User: The target is thymidylate kinase from an unclassified Synechococcus.

Target sequence: MPGRFLVAEGIDGSGKSSQVERLGHWLPRSGLMPADAKLLVTREPGGTLLGEQLCPILLNSGLTLHSRTELLLFAADRAQHVETRIRPALREGHWVLSDRFSGSTVAYQGYGRGCDLELIHTLEQVATGGLTPDLTLWFDLPPQQARARKPPSQQDRFEGAGSDFTERVAHGFRTLAMERGWWRIPAGEPLAAVEAAVQAACRSTFVD

Starting minibinder sequence: MTKFEKIEKKAEELLKSSKDEANKRILKIILIAFKVFNDEEIVKQLMKILAKAFKNDEDEELRELFEEVLS

In silico complex, binder last:
Amino acid sequence: MPGRFLVAEGIDGSGKSSQVERLGHWLPRSGLMPADAKLLVTREPGGTLLGEQLCPILLNSGLTLHSRTELLLFAADRAQHVETRIRPALREGHWVLSDRFSGSTVAYQGYGRGCDLELIHTLEQVATGGLTPDLTLWFDLPPQQARARKPPSQQDRFEGAGSDFTERVAHGFRTLAMERGWWRIPAGEPLAAVEAAVQAACRSTFVD
Amino acid sequence: MTKFEKIEKKAEELLKSSKDEANKRILKIILIAFKVFNDEEIVKQLMKILAKAFKNDEDEELRELFEEVLS
Repeated sequence: MPGRFLVAEGIDGSGKSSQVERLGHWLPRSGLMPADAKLLVTREPGGTLLGEQLCPILLNSGLTLHSRTELLLFAADRAQHVETRIRPALREGHWVLSDRFSGSTVAYQGYGRGCDLELIHTLEQVATGGLTPDLTLWFDLPPQQARARKPPSQQDRFEGAGSDFTERVAHGFRTLAMERGWWRIPAGEPLAAVEAAVQAACRSTFVD
Repeated sequence: MTKFEKIEKKAEELLKSSKDEANKRILKIILIAFKVFNDEEIVKQLMKILAKAFKNDEDEELRELFEEVLS
């Protein structure tokens, strides 16, 4: 039996990475995974050696990149990640939990930055080879709450434009979640409630 | 042929012959770059970024392509 592929998506500041860490510890002990299956916890960008070389370029705001250059680098990172880490683990019956996947490019580069959605979709298909998650957890955090979490000094840097950008990205994730049937996680709730919602989504998806 | 036309042709040849799925997807992405950019300088910048990221990579199939980019 091939393994299962889980993805966490959501805006920055949603607590997603913390919940991915918690899920990474809980899922192997949950009874949902086959006894001989292992869980690979990974991320995008940066889930491979190539990805680690691309991370400083993609994530360092000090570099000016043409928007299409940025898209192609994310797609290259994803293509390597899928074919050298994700698919091999899945073929061996291991489960994979990725912190971000192709939905992040649609939300951030597409809805956020206004890049061509048709090009993004083409790159998604090429990079993933049609691989889709068995479960995508959408960490739904209202943009107003995301802004309130930022320090005052950083709020000046993102004033106006940053607010509109975060709202467009949040809208992008919501649209994807509705289109693709992602599981909504109420990320604005207390930590224990968020964690319980994640565990419930896994039980609902993977219990026979 | 220009340097860029040689690089594009080499990528096409490698795509046809490659048996490595990761390499084939990288090559497809490179070839999409030649289609979506009208400006040779932008494609050159993208290719230099990829070539540097593959520097010291032991993947011999793509190494020759990226060495031509950097030369």

Advisor: All structures and binding outcomes here are computed predictions, not measurements.

User: What would you expect from changing the binder's V to Y at position 36?

Advisor: Expect weaker binding, likely. The backbone of binder V36 hydrogen-bonds to target R68, whereas the tyrosine variant has no reliable placement on the target. A rigid aromatic ring may fit poorly here. The starting design remains the template, the design on which each step builds.

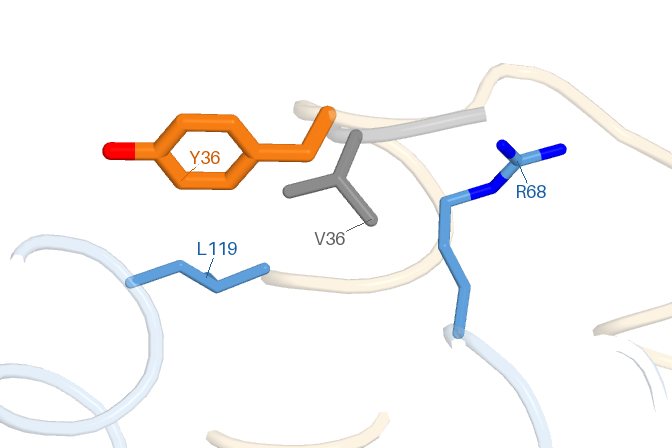
V to Y at position 36 near target R68 and L119, with the old side chain gray, the new one orange and target residues blue. Throughout, dashed lines are the polar contacts of just the one model drawn; the description keeps to bonds found in a majority of the models.

User: Does F to W at position 37, with F to M at position 54, strengthen binding?

Advisor: No, predicted binding gets weaker, so neither is kept. Binder F37, on helix 2, rests against target H66, R68 and L72, while F54, on helix 3, meets target L50. The variant's pose is uncertain, so the contacts cannot show which substitution is responsible.

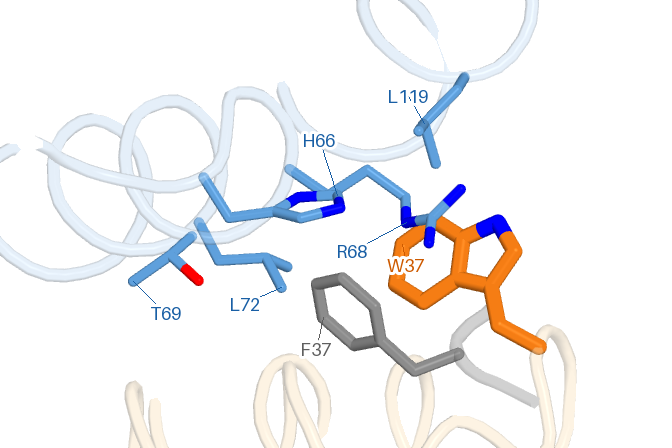
F to W at position 37, with target H66, R68, T69, L72 and L119.

User: Say what these do to the interaction: K to M at position 28, V to R at position 36, F to L at position 37 and Q to E at position 45.

Advisor: They are predicted to tighten it greatly, and all four enter the template. Binder M28 keeps the lysine's contact with target V126. R36 trades the backbone hydrogen bond to target R68 for a hydrogen bond to target T122. L37 retains target R68 and L72 and meets L119 in place of H66.

Where Q45 has no lasting partner, E45 touches target L65 and hydrogen-bonds to T69. Binder I29 also gains target L123. Added polar bonding and hydrophobic packing may both help, but no single substitution can take the credit.

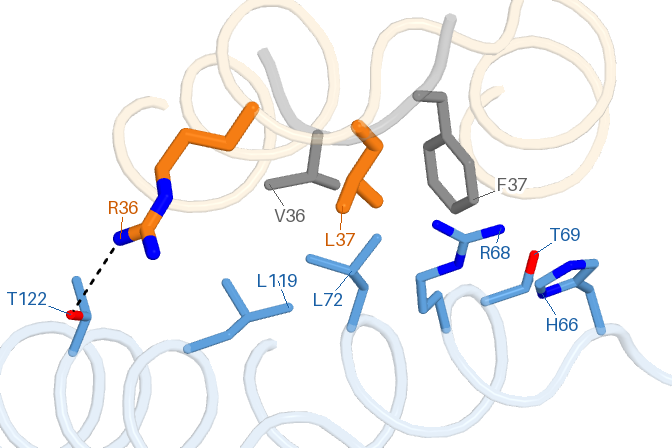
F to L at position 37 and V to R at position 36, with target R68, L72, L119 and T122.

User: Is the variant with I to R at position 42 worse at binding than the template?

Advisor: Yes, far worse in the prediction, and it is dropped. Binder I42, on helix 3, lies against target H66 and R68, but arginine keeps only H66. Binder E45 loses its hydrogen bond to target T69, although R36 gains a salt bridge to target D116. A long, positive side chain probably sits badly beside the target's own R68.

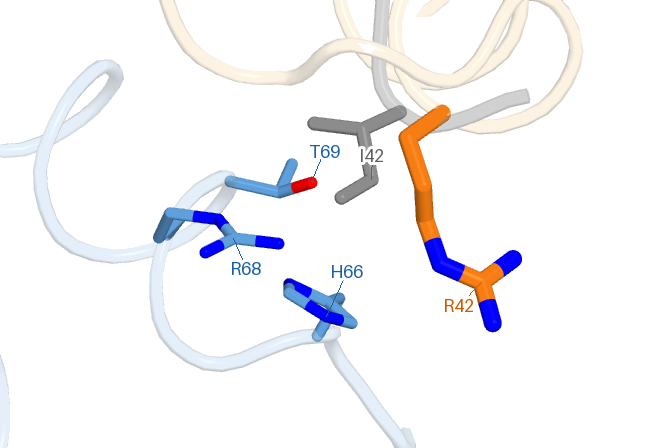
I to R at position 42, with target H66, R68 and T69.

User: How does affinity change with A to Y at position 22, R to E at position 25, E to Y at position 45 and A to G at position 53?

Advisor: Predicted affinity falls sharply, with no dependable pose, so the template stands. In it, binder A22 touches target E83, and R25 forms a salt bridge with E83 and a hydrogen bond to the backbone of target V126. Binder E45 bonds to target T69, and A53 meets target L54. Glutamate at 25 could repel E83, though any of the four might contribute.

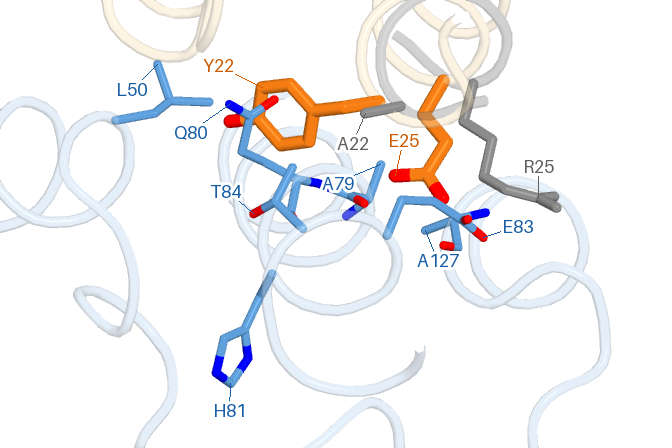
R to E at position 25 and A to Y at position 22, overlaid on the template's pose near target A79, Q80, E83 and T84.

User: What would you expect from R to G at position 25 with N to S at position 56?

Advisor: Expect much weaker binding, and neither carries forward. The variant cannot be placed with confidence. Binder N56, in a loop, only grazes target Q53, so the likelier cause is losing R25's bonds to target E83 and V126. Glycine also tends to destabilize helices.

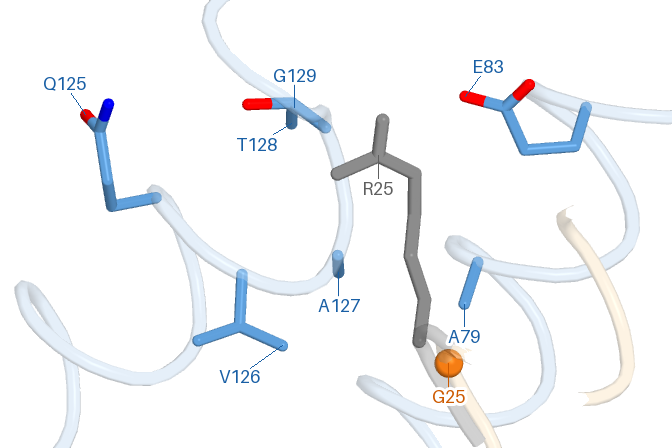
R to G at position 25, overlaid on the template's pose near target A79, E83 and V126.

User: Does I to V at position 42, with F to M at position 54, strengthen binding?

Advisor: Yes, it strengthens predicted binding, and both join the template. Binder V42 still meets target H66 and R68, and M54 still meets target L50, so the contacts do not explain the gain. M54 is evidently acceptable here, which hints that W37 is the problem in the earlier pair.

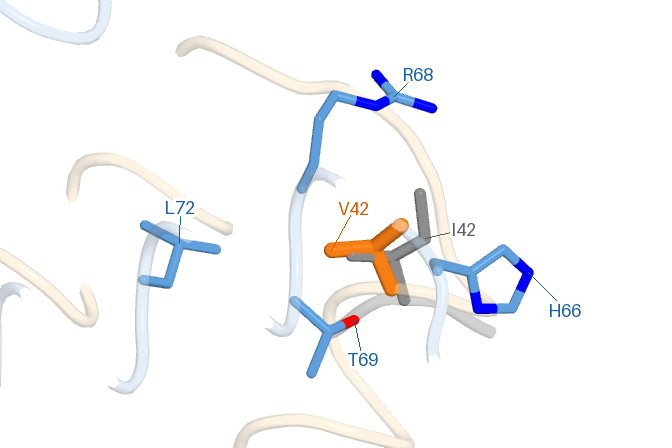
I to V at position 42, with target H66, R68, T69 and L72.

User: Say what R to M at position 25 and V to T at position 42 do to the interaction.

Advisor: They loosen the modelled interaction severely, leaving no trustworthy pose, and are discarded. Methionine is long but cannot reproduce R25's bonds to target E83 and V126. Threonine resembles valine in shape but brings a hydroxyl to the contact with target H66 and R68. Either could matter.

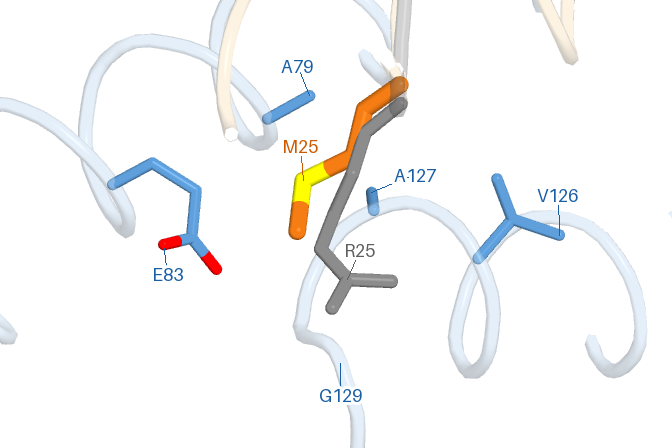
R to M at position 25, overlaid on the template's pose near target E83 and V126.

User: Is a variant with R to E at position 25, E to S at position 45, A to L at position 53 and D to P at position 57 worse than the template?

Advisor: Yes, it is predicted to bind far worse, so the template stays. Binder A53 and D57 only brush the target, whereas E45 hydrogen-bonds to target H66 and T69, and R25 pairs with target E83. Charge reversal at 25 is again a suspect, but the variant's position is too uncertain to reveal new contacts.

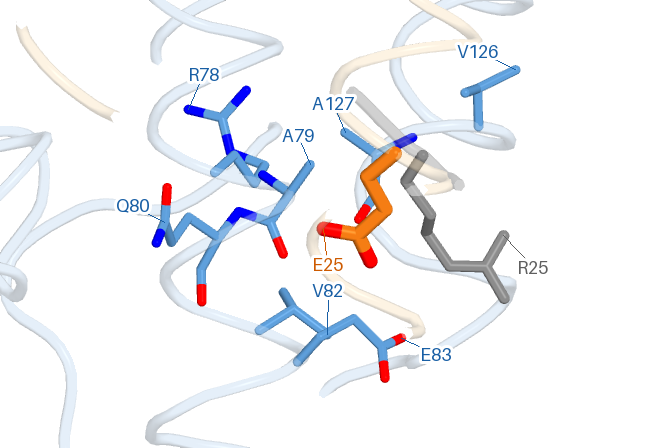
R to E at position 25, overlaid on the template's pose near target A79, E83 and V126.

User: How does affinity change with R to P at position 25, I to R at position 29, L to Y at position 46 and D to K at position 57?

Advisor: Computed affinity drops, and none is kept. The binder adopts a different pose, in which P25, R29 and K57 have no stable partners and Y46 meets target M178 instead of L72 and L73. Proline may distort helix 2, and arginine seems ill suited to I29's nonpolar site among target L72, A75, A76 and L123.

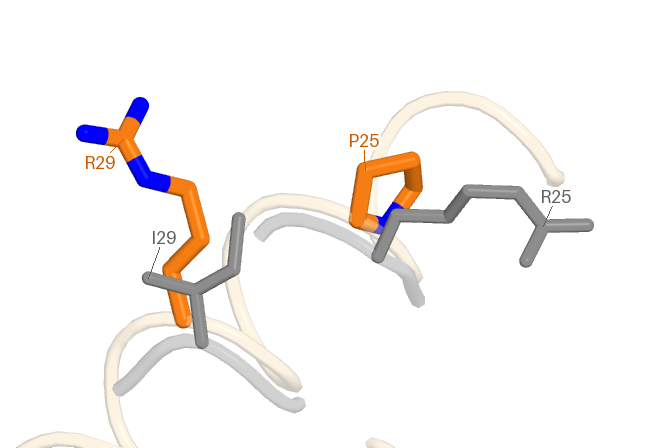
I to R at position 29 and R to P at position 25, with the template overlaid on the variant's pose.

User: What would you expect from A to R at position 22, E to S at position 45, I to A at position 49 and D to F at position 57?

Advisor: Expect far weaker binding, leaving the template unchanged. Binder residue 22 moves from target E83 to T84. S45 touches target T69 without glutamate's hydrogen bonds, and A49 keeps target L73 but loses I57. Binder F57 finds target L49, while M54 loses target L50. The smaller side chains plausibly thin out helix 3's packing.

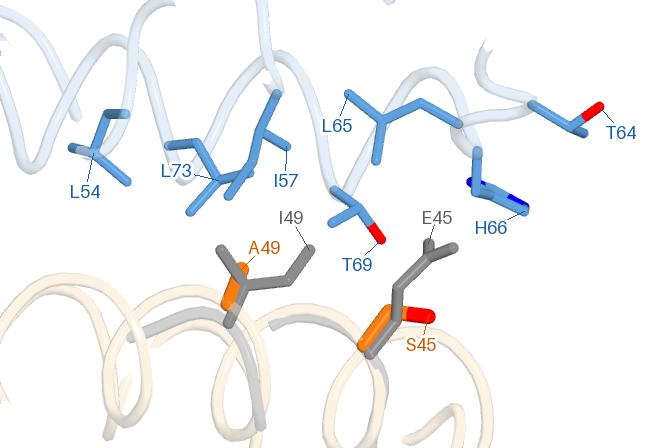
E to S at position 45 and I to A at position 49, with target I57, H66, T69 and L73.

User: Does I to L at position 29, with A to M at position 53, strengthen binding?

Advisor: No, predicted binding gets much weaker, with no clear docking position, and both are dropped. Binder I29 nestles among target L72, A75, A76 and L123, while A53 skims target L50, Q53 and L54. Both replacements are hydrophobic, so the trouble may be shape: leucine branches differently, and methionine needs more room.

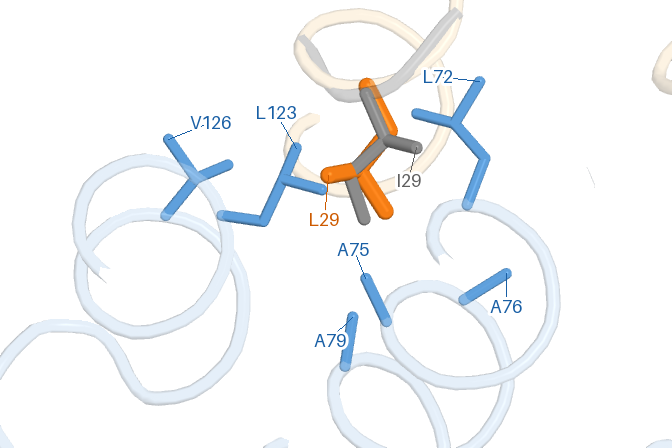
I to L at position 29, with target L72, A75, A76 and L123.

User: Say what L to F at position 46 does to the interaction.

Advisor: It tightens the predicted interaction greatly, and F46 enters the template. Like leucine, this helix 3 residue lies against target L72 and L73, and its larger ring may cover them more fully. Binder A33 gains target L72, and L37 gains a backbone hydrogen bond to target R68. Meanwhile, binder I26, I29 and E45 lose target A76, L72 and L65, respectively. Made alone, this substitution earns the credit.

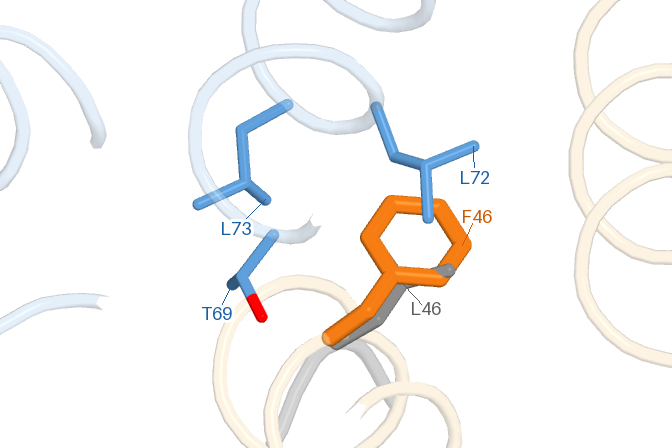
L to F at position 46, with target T69, L72 and L73.

User: Is the variant with E to H at position 21 and E to T at position 45 worse than the template?

Advisor: No, their predicted binding is comparable, and the template is retained. Binder H21 keeps the contact with target E83. T45 gives up the hydrogen bonds to target H66 and T69, and R25 stops packing against target V126. However, binder I26, I32 and L37 gain target A76, V126 and L72, respectively. E45's bonds thus appear dispensable, perhaps because other packing compensates.

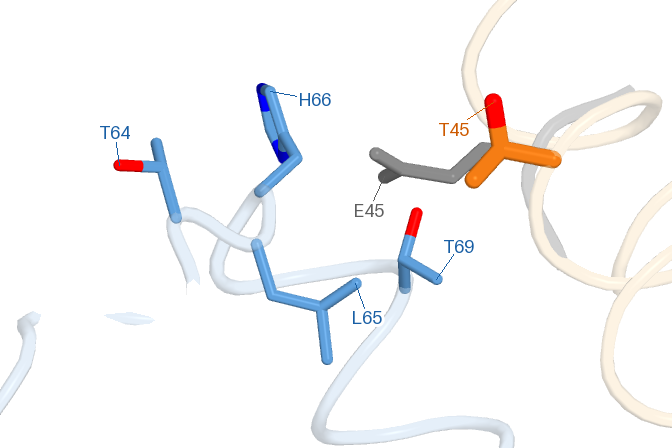
E to T at position 45, with target T64, L65, H66 and T69.

User: How does affinity change with R to F at position 25, I to L at position 29, D to Y at position 39 and F to W at position 46?

Advisor: It is expected to fall steeply, so none is adopted. No convincing pose emerges. The substitutions remove the charges that pair binder R25 with target E83 and loop residue D39 with target R68. They may also disturb I29's fit against target A75 and L123, and F46's against target L72 and L73.

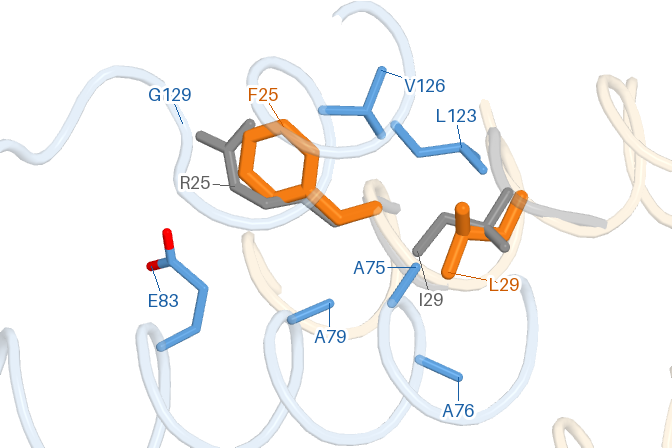
R to F at position 25 and I to L at position 29, overlaid on the template's pose near target A75, E83, L123 and V126.

User: What would you expect from I to V at position 32, A to M at position 33, V to L at position 42 and E to Q at position 45?

Advisor: Expect much weaker binding, so the template holds. Binder V32 and M33 keep target L123 and L72, respectively. L42 retains target R68 but exchanges H66 for T69 and L72. Q45 bonds to target T69 but no longer to H66's backbone. Binder L37 loses its bond to target R68, and R25 its packing against target V126. Extra bulk near L72 may crowd the interface, though no substitution is isolated.

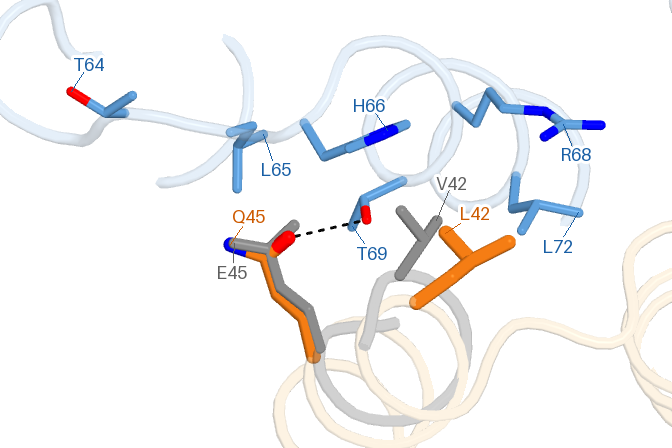
E to Q at position 45 and V to L at position 42, with target H66, R68, T69 and L72.

User: Does combining E to H at position 21, R to Y at position 25, E to W at position 45 and I to Y at position 49 strengthen binding?

Advisor: No, modelled binding gets far weaker, and the set is rejected. The binder shifts, and none of the new residues holds a lasting contact, whereas the old ones reach target E83, V126, H66, T69, I57 and L73. Binder L37 also loses its bond to target R68. Since H21 is tolerated in an earlier step, the three large aromatics are likelier causes.

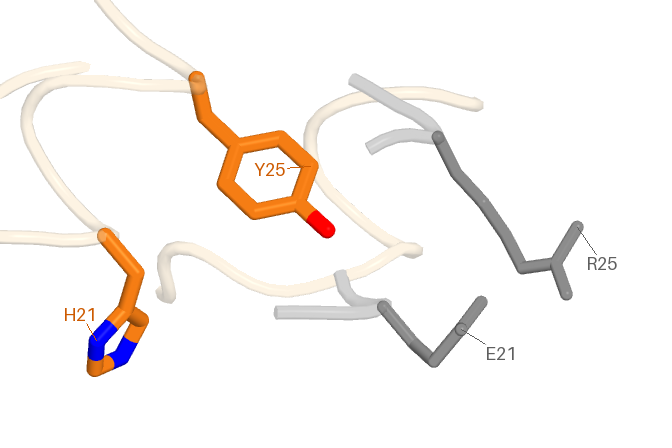
R to Y at position 25 and E to H at position 21, with the template overlaid on the variant's pose.

User: Which design comes out best, and what does this target want from a binder?

Advisor: The best is the current template: MTKFEKIEKKAEELLKSSKDEANKRILMIILIAFKRLNDEEVVKEFMKILAKAMKNDEDEELRELFEEVLS

It carries M28, R36, L37, V42, E45, F46 and M54, and is predicted to bind far better than the start, with a confidently modelled interface.

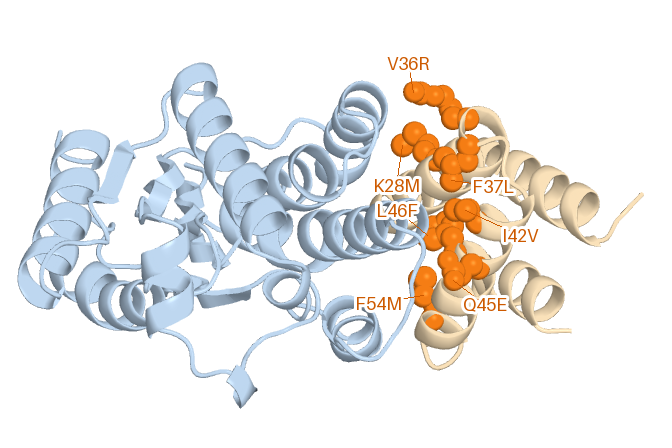
The final complex, with the target pale blue, the binder pale orange and side chains that differ from the start as orange spheres.

The predictions favor a hydrophobic face across binder helices 2 and 3. The clearest preference is phenylalanine at 46, against target L72 and L73. Around it, binder M28, I29 and I32 cover target V126, A75 and L123, I49 meets target I57 and L73, and M54 meets target L50. Small residues seem to suit 33 and 53, leucine 37, and compact valine 42, though that evidence comes from combined substitutions.

They also favor polar partners around this face. Binder R25 engages target E83 and the V126 backbone, and every step replacing it fares worse, although always alongside other changes. Binder D39 and the L37 backbone hold target R68. E45 bonds to target H66 and T69, but threonine appears tolerable there.

The predictions argue against tyrosine at 36 and arginine at 42 and, less directly, against removing R25, reshaping I29, shrinking I49 or assuming that a bigger aromatic always packs better.